Engineer: Which surface of NHP2-like protein 1 does this minibinder cover?

Analyst: A mostly helical face, together with a stretch near the target's N-terminus. Every structure and binding change here is computed by a prediction model, not measured.

Engineer: The target is: MTEADVNLKAYPLADAHLTKKLLDLVQQSCNYKQLRKGANEATKTLNRGISEFIVMAADAEPLEIILHLPLLCEDKNVPYVFVRSKQALGRACGVSRPVIACSVTIKEGSQLKQQIQSIQQSIERLLV

The starting binder is: EEEEDDDDDDYSIDKIVRRFARKYVRYLKRVSKAQGIEISEEELEKERKKFEKIMREYLEALKD

Computed backbone of the complex, before any changes:
Amino acid sequence: MTEADVNLKAYPLADAHLTKKLLDLVQQSCNYKQLRKGANEATKTLNRGISEFIVMAADAEPLEIILHLPLLCEDKNVPYVFVRSKQALGRACGVSRPVIACSVTIKEGSQLKQQIQSIQQSIERLLV
Amino acid sequence: EEEEDDDDDDYSIDKIVRRFARKYVRYLKRVSKAQGIEISEEELEKERKKFEKIMREYLEALKD
Repeated sequence: MTEADVNLKAYPLADAHLTKKLLDLVQQSCNYKQLRKGANEATKTLNRGISEFIVMAADAEPLEIILHLPLLCEDKNVPYVFVRSKQALGRACGVSRPVIACSVTIKEGSQLKQQIQSIQQSIERLLV
Repeated sequence: EEEEDDDDDDYSIDKIVRRFARKYVRYLKRVSKAQGIEISEEELEKERKKFEKIMREYLEALKD
């Protein structure tokens, strides 16, 4: 049982527990209109400085199409993390297609603030 | 953020790809070190070229 089935460039990879929390928060973010779906939209939120964190899918093919996002996140000091399945991420985003990247955005007065902060801290522990 | 490069003043996809390719190589080294994996210079060059090709296609699609 190794991580050999997952592209090693998909770093950091959320474990099953963190993945469940991530997908739940992504779904809630979508419901509160704090979610941008797709690699292009995620890029825009990073350039605009309005991203709380970025979630990507490790099974994107080819994975290199989203690897500029980690580079941008590091430039902007934004947490980023991979989950294993673009299908699961798509369902969390509320669409019937796979999603390979999304961005949870900053919203003043968000009811999700504590959950977002908890997720950000969990991601930052992985990136160290 | 693609500004102030006098060698090539336009926002050419080639310039952007080259900039990201340098950052990508640094990222690969960091990720490999974090995972305890050695990566050769040959493999780094192979990955850099693969990334450049894919990034070019992505940036061309963004201009739509």

Quick check on Y24F with Y27R, in the binder's first helix: gain, loss, or wash?

Analyst: A predicted gain, making this our template, the design that further swaps build on. The start has no reliable placement. Now F24 rests against target K9 and L67, while R27 forms a salt bridge with target E74, hydrogen-bonds to Y80 and the K9 and Y11 backbone, and lies along P70 and L71. Arginine's reach and charge seem well suited, though the swaps share the credit.

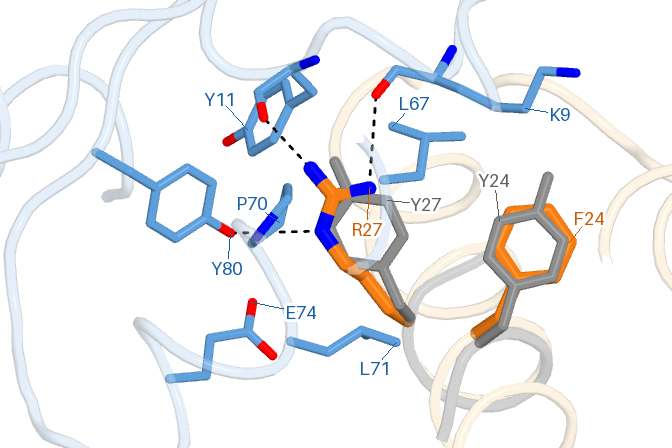
Y27R and Y24F near target L67, E74 and Y80, with old side chains gray, new ones orange and target residues blue. Throughout, dashed lines are the polar contacts of just the one model drawn; the discussion ignores those that don't recur across predictions.

Engineer: How does L62G, in the second helix, stack up against the template?

Analyst: Roughly level in predicted binding, so the template stays. Leucine only grazes target N40, and glycine apparently gives up little.

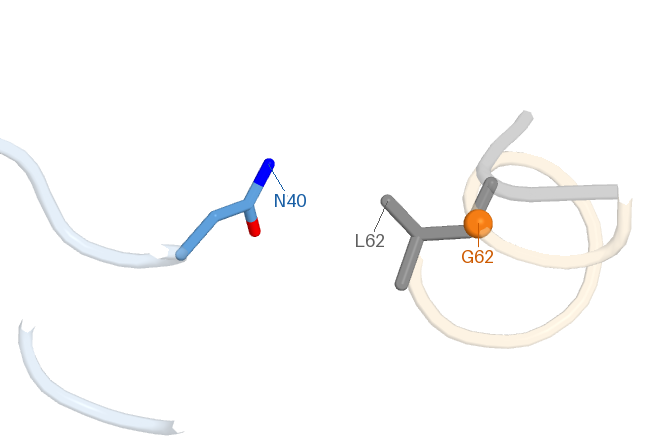
L62G beside target N40.

Engineer: Would it bind better or worse after F51M and M55F, in that same helix?

Analyst: Worse, the model says. M51 keeps target L67 and adds E64, but F55 loses methionine's contact with target H68. Binder F20 and I54 also leave target L72 and I65, suggesting disturbed packing.

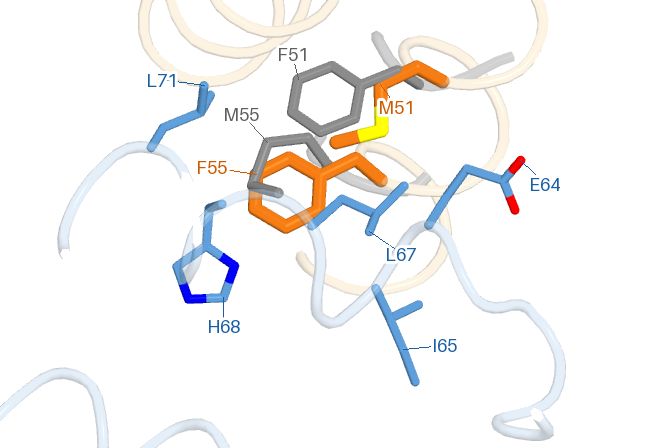
F51M and M55F near target E64, L67 and H68.

Engineer: Does L62I improve, impair, or maintain binding?

Analyst: It likely maintains it. Isoleucine skims target N40 as leucine does, and binder Y58 stops packing against target H68 without evident cost. We keep leucine.

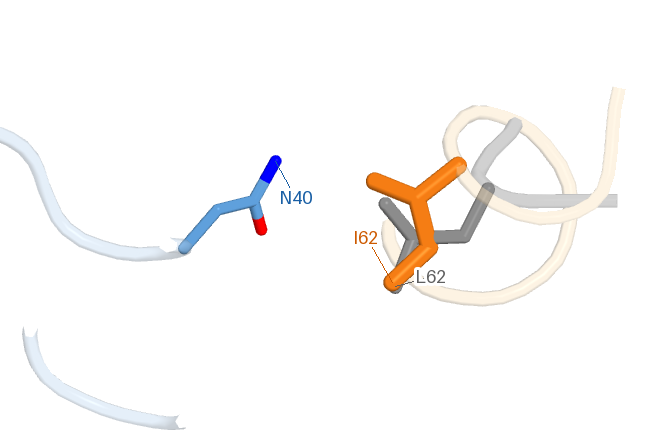
L62I beside target N40.

Engineer: Should I expect K23V with R27D, in the first helix, to leave binding intact or change it?

Analyst: Expect a large change for the worse, with no dependable pose. Binder K23 and R27 pair with target D75 and E74. Valine cannot form such a bridge, and aspartate would probably be repelled.

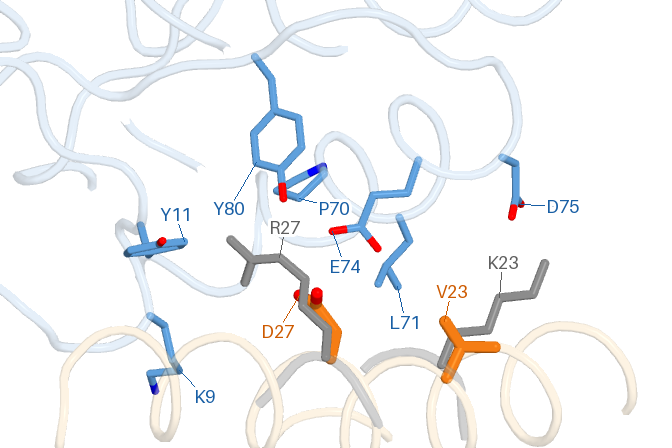
R27D and K23V overlaid on the template's pose, near target E74 and D75.

Engineer: Does neighboring L28M make a better or a worse binder?

Analyst: A better one, as modelled, and our new template. Both side chains touch target L8, but binder V31 now reaches it too, while F24 leaves target K9. Flexible methionine may let the helix settle around L8.

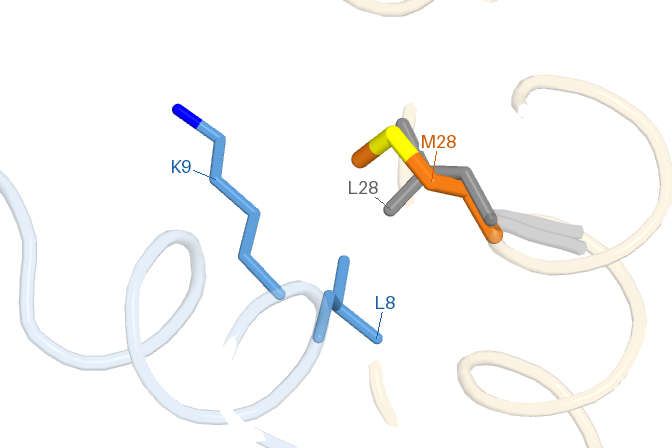
L28M near target L8 and K9.

Engineer: I37Y, in the binder's loop, with M55F: gain, loss, or wash?

Analyst: A predicted wash, so neither is kept. Tyrosine holds target L8 more loosely than isoleucine, and binder M28 loses it. Meanwhile F55 retains target H68, and binder F51 gains target L71. These effects may cancel.

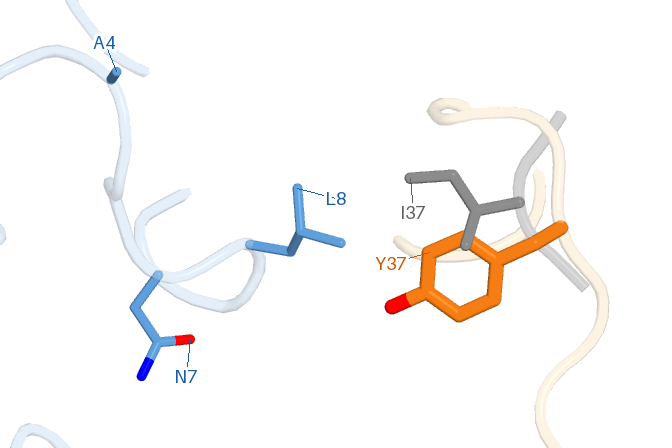
I37Y near target A4, N7 and L8.

Engineer: How does V31W in the first helix, with E47D in the second, compare?

Analyst: Far behind in the prediction, without a credible pose. Binder V31 nestles against target L8 and Y11, where tryptophan may be too bulky. Shortening E47 could also break its salt bridge to target K9.

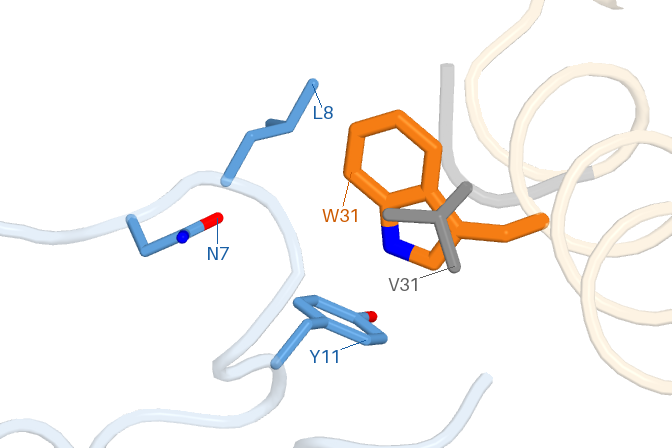
V31W near target L8 and Y11.

Engineer: Better or worse after K50Y, F51H and Y58H, along the second helix?

Analyst: Much worse, computationally, with no reliable placement. In the template, K50 bridges to target E64, F51 covers L67, and Y58 hydrogen-bonds to N40 and T43 while touching H68. Losing a charge and making two rings smaller and more polar plausibly undoes that.

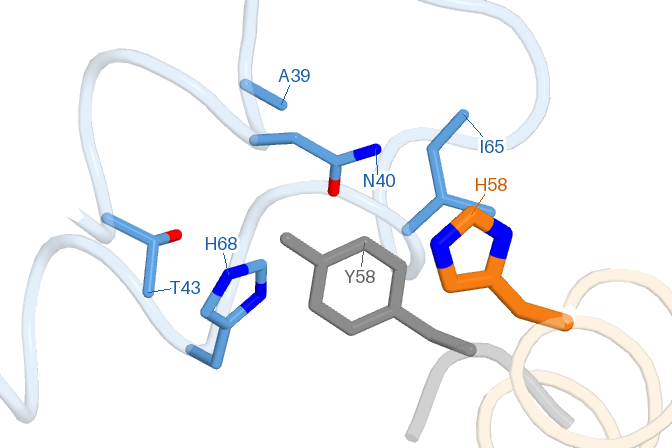
Y58H near target N40, T43 and H68.

Engineer: What's your estimate for M55F with Y58F?

Analyst: It likely improves binding, and becomes the template. F58 gives up tyrosine's hydrogen bonds but packs against target A39, N40, T43 and H68. F55 keeps H68, and binder F51 adds target H68 and L71. Three phenylalanines now surround that histidine, so packing seems to outweigh the hydroxyl, though neither swap is isolated.

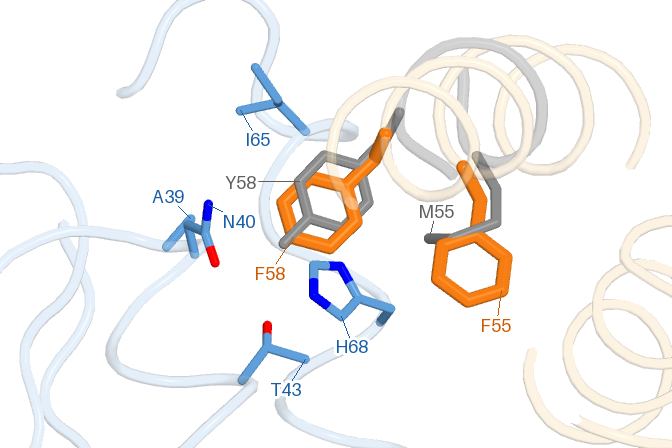
Y58F and M55F near target A39, N40, T43 and H68.

Engineer: Should V31A with I37V leave binding intact?

Analyst: No, expect it to weaken. A31 still touches target L8 and Y11, but position 37 trades target A4 and L8 for V6. Binder S32 and I39 pick up L8, perhaps a poor substitute.

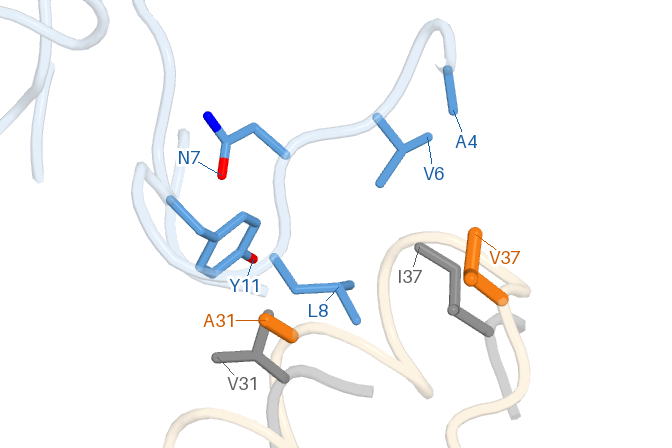
V31A and I37V near target V6, L8 and Y11.

Engineer: Does V31W with L62S give a better or a worse binder?

Analyst: A worse one, by prediction. W31 keeps target Y11 but loses L8, as does binder I37. Serine loosens leucine's contact with target N40. Earlier swaps at 62 mattered little, so I suspect the tryptophan.

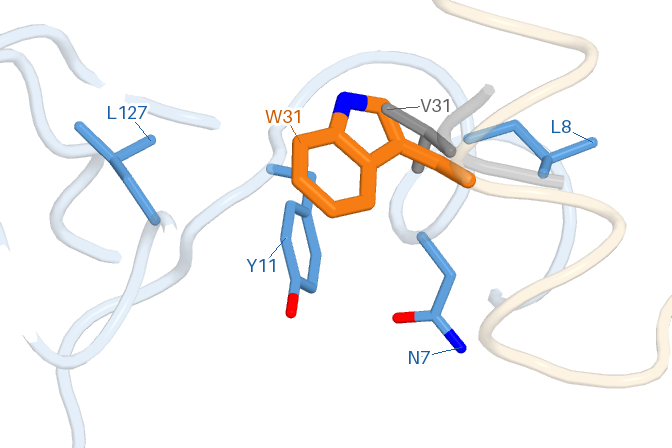
V31W near target L8, Y11 and L127.

Engineer: R30H in the first helix, with K50R and F58L: gain, loss, or wash?

Analyst: A large predicted loss. H30 drops arginine's salt bridge to target E74, and L58 retains only H68 from phenylalanine's patch. R50 preserves the bridge to target E64, so the other two look likelier causes.

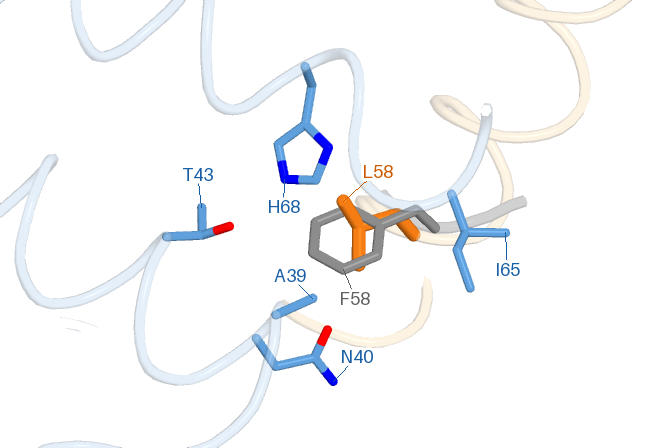
F58L near target A39, N40, T43 and H68.

Engineer: Where does the variant with K15R, V31I and K50E stand?

Analyst: Behind the template, as modelled. Position 15, in the first helix, has no lasting contact either way, and I31 keeps target L8 and Y11. E50 replaces the bridge to target E64 with a like charge, a plausible penalty. Binder M28 and I37 also lose target L8.

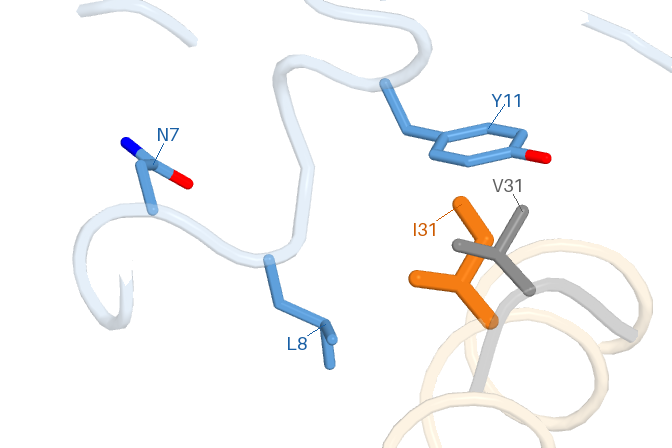
V31I near target N7, L8 and Y11.

Engineer: Better or worse after A34M, late in the first helix, and F55V?

Analyst: Far worse, the model suggests. Position 34 moves from target V128 to Y11, and valine scarcely reaches target H68. Short, branched valine also favors helices less, though either swap could contribute.

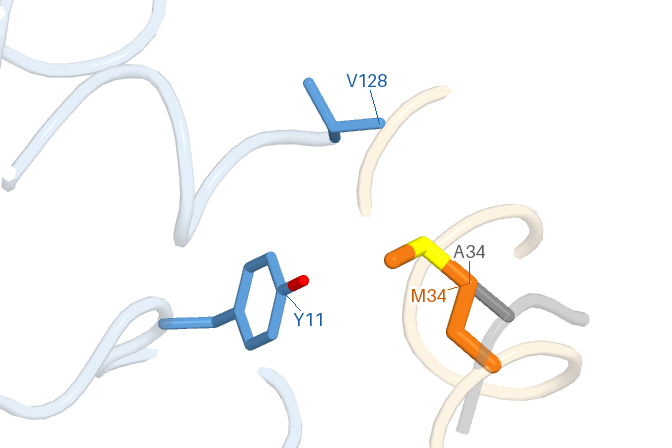
A34M near target Y11 and V128.

Engineer: Do S12R and V31I in the first helix, with I54A in the second, improve, impair, or maintain binding?

Analyst: They likely improve it, and all three enter the template. Position 12 stays off the target, I31 holds target L8 and Y11 as valine does, and A54 keeps target E64 and I65 while releasing P62. These contacts don't explain the gain, and V31I also appears in a weaker variant.

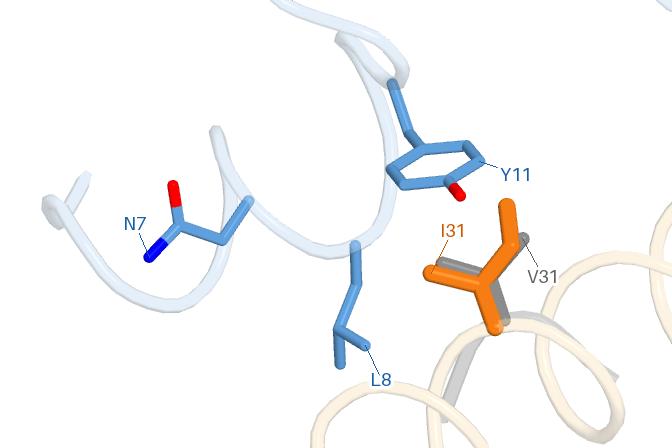
V31I beside target L8 and Y11.

Engineer: Should F20Y and S32T, both in the first helix, plus F55R leave binding intact or change it?

Analyst: Expect a steep decline. Y20 adds target H68 to its L71 contact, T32 grazes target L8 like serine, and R55 gains a hydrogen bond to H68. But binder I31 loses target L8 and binder F58 loses target T43. A charge among the phenylalanines may disrupt their packing.

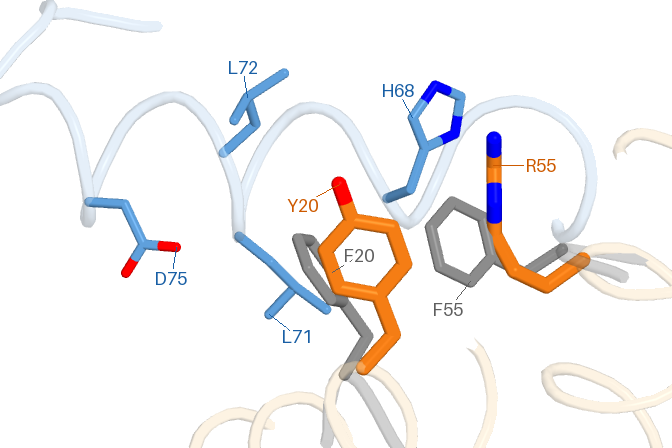
F20Y and F55R near target H68, L71 and D75.

Engineer: Which design comes out best overall?

Analyst: The template carrying S12R, Y24F, Y27R, L28M, V31I, I54A, M55F and Y58F. It is predicted to bind far better than the start, with a confidently modelled interface.

Its sequence is: EEEEDDDDDDYRIDKIVRRFARKFVRRMKRISKAQGIEISEEELEKERKKFEKAFREFLEALKD

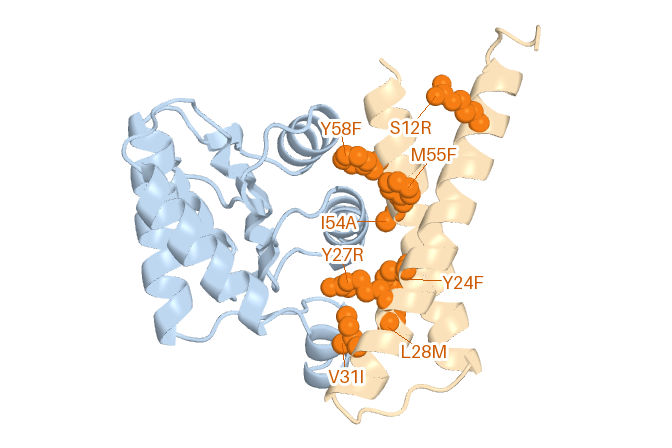
The whole final complex, with the target pale blue, the binder pale orange and side chains that differ from the start as orange spheres.

Engineer: So what does this target want from a binder?

Analyst: The predictions favor a nonpolar center flanked by matched charges. Binder F20, F24, F51 and F55 cover target L67, H68 and L71, and F58 extends onto target A39, N40 and T43. Medium-sized nonpolar side chains at binder 28, 31 and 37 enclose target L8. Positive binder residues at 23, 27, 30 and 50 meet target D75, E74 and E64, while binder E47 pairs with target K9. Binder position 62 seems tolerant, and alanine suffices at 54.

The variants to avoid put acids at binder 27 or 50, tryptophan at 31, valine or arginine at 55, or smaller side chains at 51 or 58. All those swaps come with others, so each warning is an inference.